# Mutating a nanobody against a CheW-like domain

## The starting design

The target was a CheW-like domain-containing protein from Deferribacter, and the binder was a 120-residue nanobody. Every structure here, and every gain, loss or tie in binding, was computed rather than measured.

Target sequence: MFLFYIKNISFAIGLKSIVFTKNLVKISKYPGLRPPLLTFYFYDEKVIPIYNLGYFFNENSLEFKDLIFIGNEEKTIALVADDMDVADNYEYVKCDDVSNLSFIEKNKLLVFNGRKHLIIDENKLLNAKELHIKG

Starting nanobody: QVQLVESGGGLVQPGGSLRLSCAASGFTFSDYGMSWVRQAPGEGFEWVSSILSNGITVDGDSAKGRFTTSRDDAKNTLYLQMSNLQPEDTGVYYCATGRGLIKPSRLDSWGQGTQVTVSS

Predicted structure:
Amino acid sequence: MFLFYIKNISFAIGLKSIVFTKNLVKISKYPGLRPPLLTFYFYDEKVIPIYNLGYFFNENSLEFKDLIFIGNEEKTIALVADDMDVADNYEYVKCDDVSNLSFIEKNKLLVFNGRKHLIIDENKLLNAKELHIKG
Amino acid sequence: QVQLVESGGGLVQPGGSLRLSCAASGFTFSDYGMSWVRQAPGEGFEWVSSILSNGITVDGDSAKGRFTTSRDDAKNTLYLQMSNLQPEDTGVYYCATGRGLIKPSRLDSWGQGTQVTVSS
């Protein structure tokens, strides 16, 4: 599992969802964009939207250390993070109603090094109404 | 005691290829994820790639599309196949493992490194 962090919020997503990552020192919100959309990344004539998932947890920091590109053959988005890692050995813990977000697994968390992580479903994330992503 | 020994570095021309090896001993290699990290002259460490115990890889920006990480658990060996090398790939390449696999500060065990120099 790929792990990433925004302050005290911990996320996990399947490794096959990761296209690549970049180190990011600072990012500025582009004026007029609707949160959680922060700005765009221009890459090889493509425009990739950059989101801050911390928005859904009242965390609007604009100083992130990492940029994580997530996608498949049809769509790619980028997420900002303060930190990232990879879990080789981890466990699941069953929980009730982890989050109201459509792209978060509702009945389990990932535990790695004693820390609980919200599990992201890539396909639901790429089509999430909360991100205002068009089909 | 964990021991990691890199080899296969050398001088190559731009566009060339090189395969690095990392011989591991002192632990159960097949149970652990491994990472490649590099350091260019006068710069900090840059994570290149990681491979999990199940063989799944994750790549940093520098490795995307050009480098392939693999492992042979029967030989306790980690590999980095590099292609289309450019002068900016020059540096010392380390294999490492630890509490985490991406951030250098969470890599607890390192080899001594092998020099890769890309120059015409």

Residues are numbered sequentially along each chain, without an antibody numbering scheme.

The nanobody sat against the target strand running from Asp83 to Ala87. In CDR3, the Leu101 backbone hydrogen-bonded to target Asp85, Ile102 packed against Met84 and Asp85, and Lys103 and Arg106 reached acidic residues. Gly33 of CDR1 and Ser53 of CDR2 hydrogen-bonded to target Asp88, while Leu52, Ile56 and Val58 gathered around target Leu15. Framework Asp61 formed a salt bridge with target Lys22.

Each variant was compared with the incumbent, the best design up to that point.

## Ile102 to Phe

The Phe102 variant was predicted to bind far less tightly than the starting design, and it had no reliable pose. Isoleucine had rested on target Met84 and Asp85, where a broad, rigid ring may not have fitted.

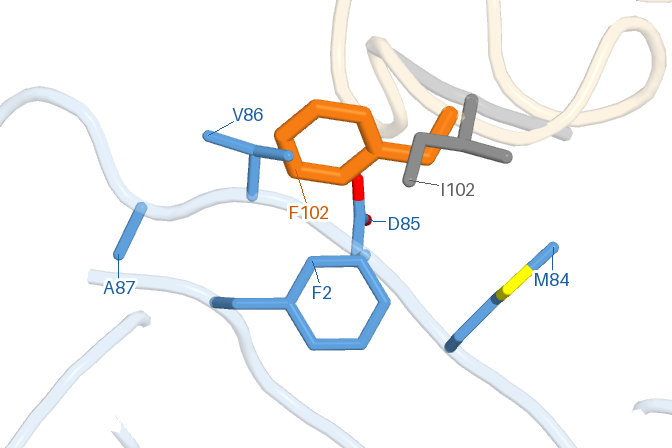
Ile102 to Phe, overlaid on the earlier pose near Met84 and Asp85, with the old side chain gray, the new one orange and target residues blue. Only one of the repeated predictions is pictured each time, with dashes for its possible hydrogen bonds; some don't hold up in repeat predictions, and the text doesn't count them.

## Leu101 to Tyr

Once Leu101 became Tyr, the modelled interaction persisted essentially unaltered. Tyrosine kept this CDR3 position's backbone bond to target Asp85, packed against Val86 and Asp88, and hydrogen-bonded to Asp88. The added contacts brought no net advantage, so leucine stayed.

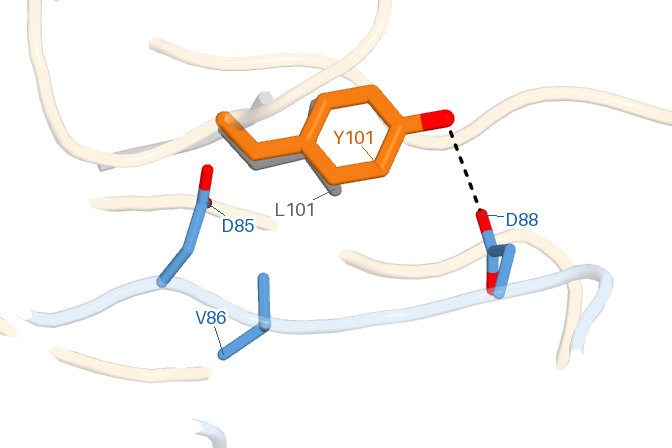
Leu101 to Tyr beside target Asp85, Val86 and Asp88.

## Gly33 to Ala and Leu101 to Arg

According to the prediction, these mutations made the binder much worse at holding the target. Both original residues had bonded through their backbones, Gly33 to target Asp88 and Leu101 to Asp85. The variant could not be placed with confidence, and neither mutation could be singled out.

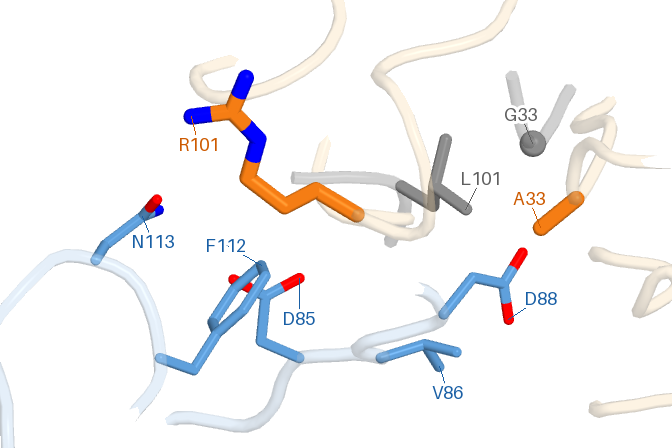
Gly33 to Ala and Leu101 to Arg near target Asp85, Val86 and Asp88.

## Arg106 to Gly

With Arg106 changed to Gly, predicted binding was better, and the variant became the incumbent. Arginine had formed salt bridges with target Asp83 and Asp85 and bonded to the Met84 backbone, whereas glycine made no lasting contact. Binder Lys103 also lost its salt bridge with Asp66.

In exchange, Leu101 gained a backbone-to-backbone hydrogen bond with target Val86, Asp61 bonded to the Asn23 backbone, and Ile56 packed against Lys16. Removing the long side chain may have let the binder settle more closely along the strand.

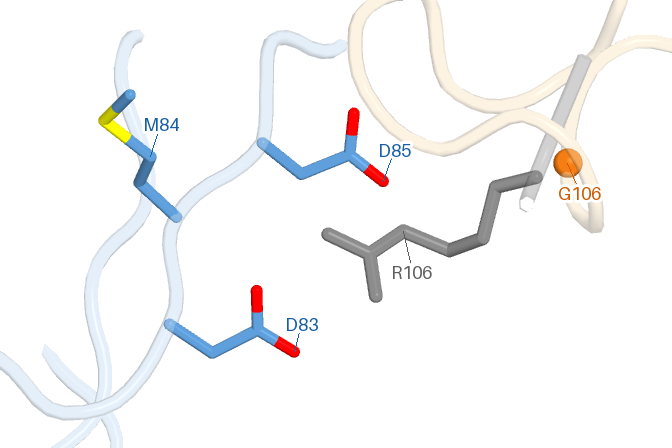
Arg106 to Gly beside target Asp83, Met84 and Asp85.

## Leu101 to Phe

For the Phe101 variant, the interface was predicted to bind far worse, and no dependable pose emerged. Leucine had packed on target Val86 while its backbone bonded to Asp85 and Val86. Unlike the tyrosine tolerated earlier, phenylalanine offered no hydroxyl for Asp88, although the surrounding design had also changed.

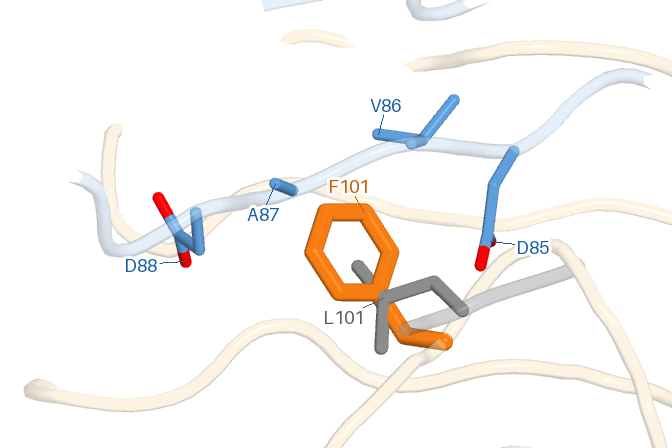
Leu101 to Phe, overlaid on the earlier pose along target Asp85 to Asp88.

## Val58 to Ile and Lys103 to Leu

With these mutations, the complex was expected to form more readily, and both were carried forward. In CDR2, Val58 had packed only on target Leu15 in the incumbent, while the larger isoleucine also reached Phe2 and Val86. Leu103 kept lysine's packing against target Asp83 and Asp85 but gave up a salt bridge with Asp83. Fuller coverage of the hydrophobic patch was a plausible benefit, but neither mutation was tested alone.

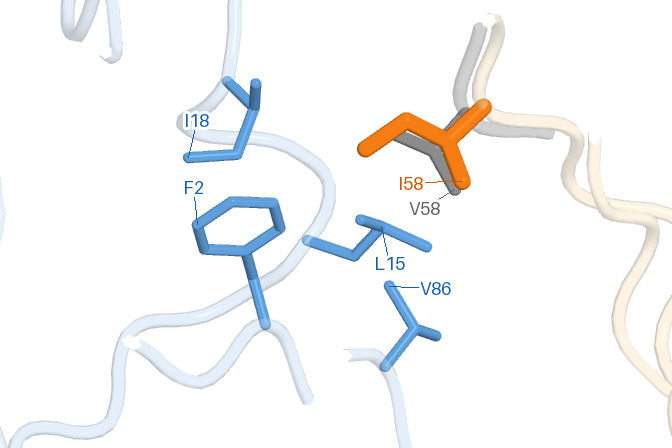
Val58 to Ile among target Phe2, Leu15, Ile18 and Val86.

## Asp59 to Gly

The Gly59 variant was predicted to bind about as tightly as the incumbent and was not kept. Either residue at this CDR2 position only grazed target Thr21. A new hydrogen bond between binder Arg99 and target Asn113 made no evident difference.

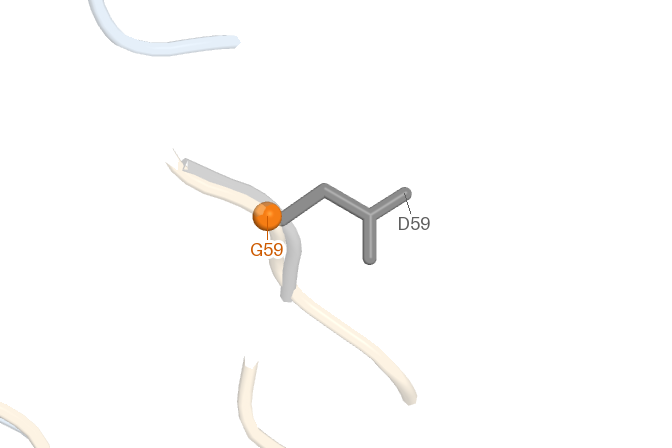
Asp59 to Gly, with no target residue near enough to be drawn.

## Ser53 to Gly

Once Ser53 became Gly, the computed interaction weakened. The backbone bond to target Asp88 survived, but the side-chain bond disappeared, as did binder Asp61's bond to Asn23. Serine's small hydroxyl thus appeared to be a useful partner for the carboxylate.

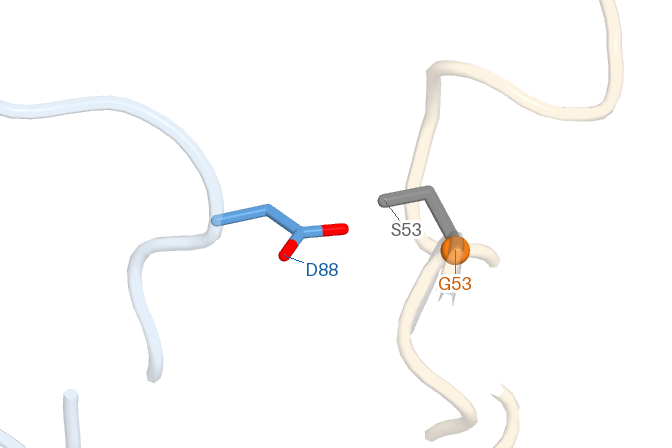
Ser53 to Gly beside target Asp88.

## Leu101 to Ile

According to the prediction, Ile101 made the binder far worse at holding the target, leaving its position uncertain. Isoleucine matches leucine in size but branches next to the backbone, which might have disturbed the main-chain bonds to target Asp85 and Val86.

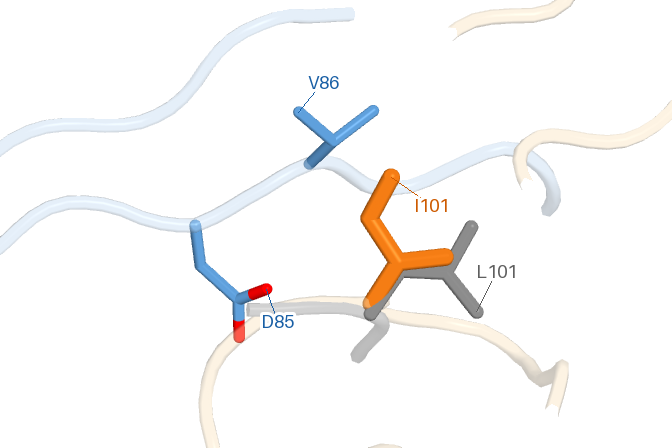
Leu101 to Ile beside target Asp85 and Val86.

## Ser53 to Thr and Leu103 to Lys

Under this pair of mutations, predicted binding was much worse. Threonine kept the backbone bond to target Asp88 but packed against that residue in place of serine's side-chain bond. Lysine regained its salt bridge with target Asp83 and lacked leucine's packing on Asp85. Either change could have caused the decline.

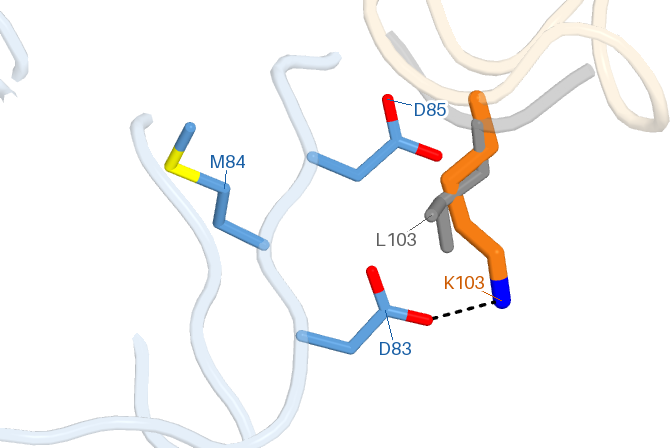
Leu103 to Lys beside target Asp83, Met84 and Asp85.

## Ile56 to Asp

For the Asp56 variant, the modelled interface bound better, making this the new incumbent. Isoleucine had packed on target Leu15, while aspartate only brushed Leu15 and Lys16 in that helix. A negative charge near Lys16 might have helped, but no salt bridge appeared, and the contacts did not explain the gain.

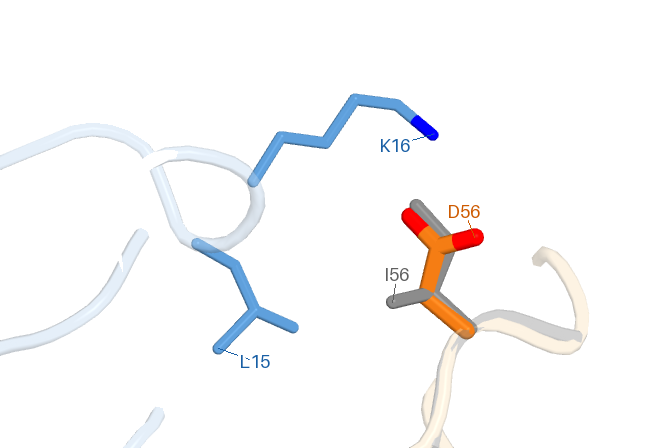
Ile56 to Asp near target Leu15 and Lys16.

## Gly100 to Ser

Upon mutation of Gly100 to Ser, the complex was predicted to form far less readily. This CDR3 glycine had lightly touched target Asp85, Val86 and Phe112. Serine added a hydrogen bond to Asp85, but neighboring Leu101 lost its backbone bond to Val86, suggesting that even a small side chain disturbed the loop's fit.

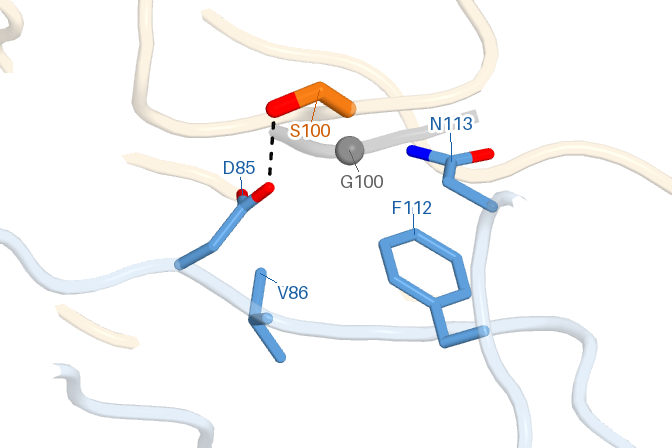
Gly100 to Ser near target Asp85, Val86, Phe112 and Asn113.

## Leu103 to Tyr

The Tyr103 variant was computed to bind much less tightly than the incumbent. Tyrosine hydrogen-bonded to target Asp83 and the Met84 backbone, but leucine's packing on Asp85 was lost, along with binder Arg99's packing on Phe112. The larger ring may have shifted CDR3.

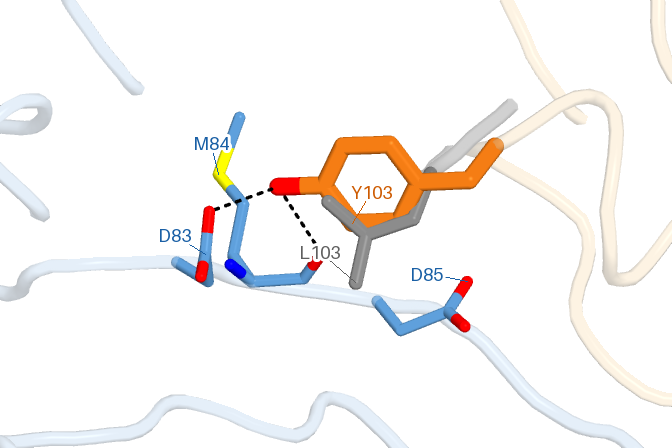
Leu103 to Tyr beside target Asp83, Met84 and Asp85.

## Ser53 to Arg and Gly100 to Phe

Once these mutations were introduced, the predicted interaction weakened sharply. Arginine formed a salt bridge with target Asp88, and phenylalanine packed on Asp85, Phe112 and Asn113. However, binder Gly33 lost its bond to Asp88, Asp61 its bond to Asn23, and Arg99 its packing on Phe112. Added bulk at either position may have displaced these established contacts.

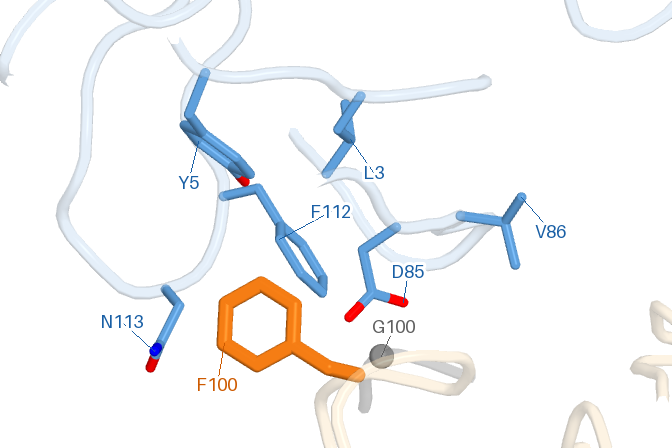
Gly100 to Phe near target Asp85, Val86, Phe112 and Asn113.

## Leu101 to Phe in the Asp56 design

According to the prediction, Phe101 made this incumbent worse at holding the target, though less drastically than before. The variant retained a pose and leucine's backbone bonds, and the ring packed on target Val86, Ala87 and Asp88. A nonpolar ring against Asp88, without tyrosine's hydroxyl, may have been unfavorable.

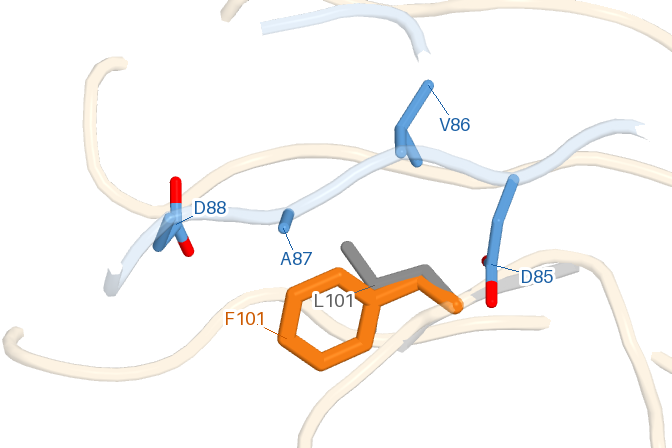
Leu101 to Phe along target Asp85, Val86, Ala87 and Asp88.

## Leu52 to Tyr and Ser53 to Asn

Under these CDR2 mutations, computed binding was far worse, with no trustworthy pose. Leu52 had nestled against target Leu15, Val86 and Asp88, and Ser53 had bonded to Asp88. Enlarging both may have crowded the site, but their effects could not be separated.

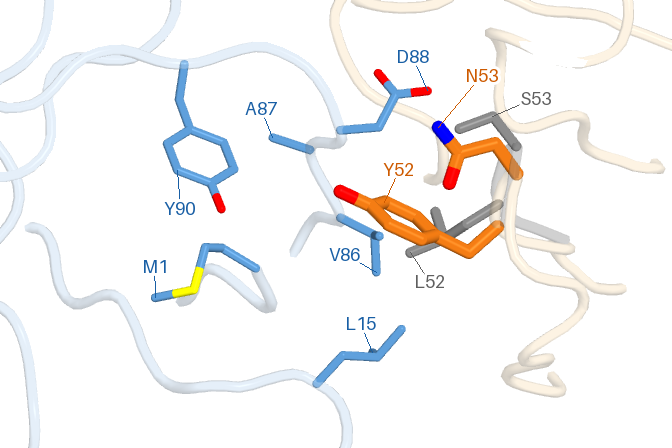
Leu52 to Tyr and Ser53 to Asn near target Leu15, Val86 and Asp88.

## Arg99 to Gly

For the Gly99 variant, the interface was expected to bind far worse, and its arrangement was unresolved. Arginine had packed on target Phe112 and hydrogen-bonded to Asn113. Glycine could supply neither interaction and may also have loosened CDR3.

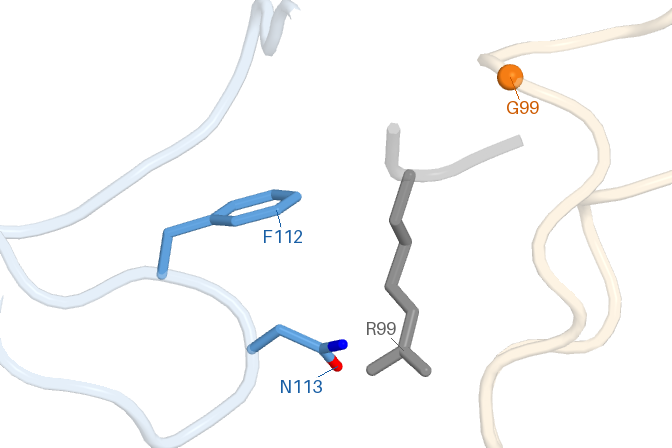
Arg99 to Gly, overlaid on the earlier pose beside target Phe112 and Asn113.

## The final design

The best design combined Ile56 to Asp, Val58 to Ile, Lys103 to Leu and Arg106 to Gly. It had a confidently modelled interface and was predicted to bind far better than the start.

Final nanobody: QVQLVESGGGLVQPGGSLRLSCAASGFTFSDYGMSWVRQAPGEGFEWVSSILSNGDTIDGDSAKGRFTTSRDDAKNTLYLQMSNLQPEDTGVYYCATGRGLILPSGLDSWGQGTQVTVSS

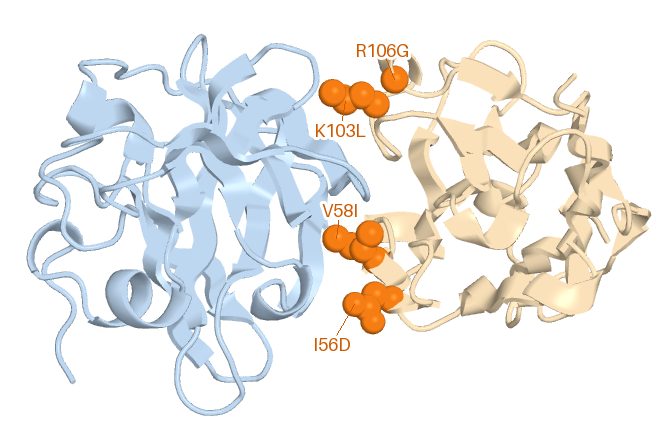
The final complex, with the target pale blue, the binder pale orange and side chains differing from the start as orange spheres.

## What this target wants from a binder

The predictions favored a close fit along the target strand, with the binder's backbone bonding to Asp85 and Val86. That fit was best served by glycine at 100 and 106, leucine at 101 and 103, and isoleucine at 102, with Arg99 reaching target Phe112 and Asn113. Tyrosine at 101 was tolerated in the starting design.

In the favored design, the aliphatic Leu52 and Ile58 covered the target's hydrophobic patch of Phe2, Leu15 and Val86, with a polar Asp56 at its edge. Gly33 and the small hydroxyl of Ser53 held target Asp88, and framework Asp61 engaged Lys22 and Asn23.

The predictions disfavored a side chain at 100, phenylalanine or isoleucine at 101, rings at 102 or 103, and glycine at 53 or 99. Although the site was acidic, added salt bridges were no guarantee of better predicted binding, and new side-chain contacts did not compensate when existing backbone bonds were lost.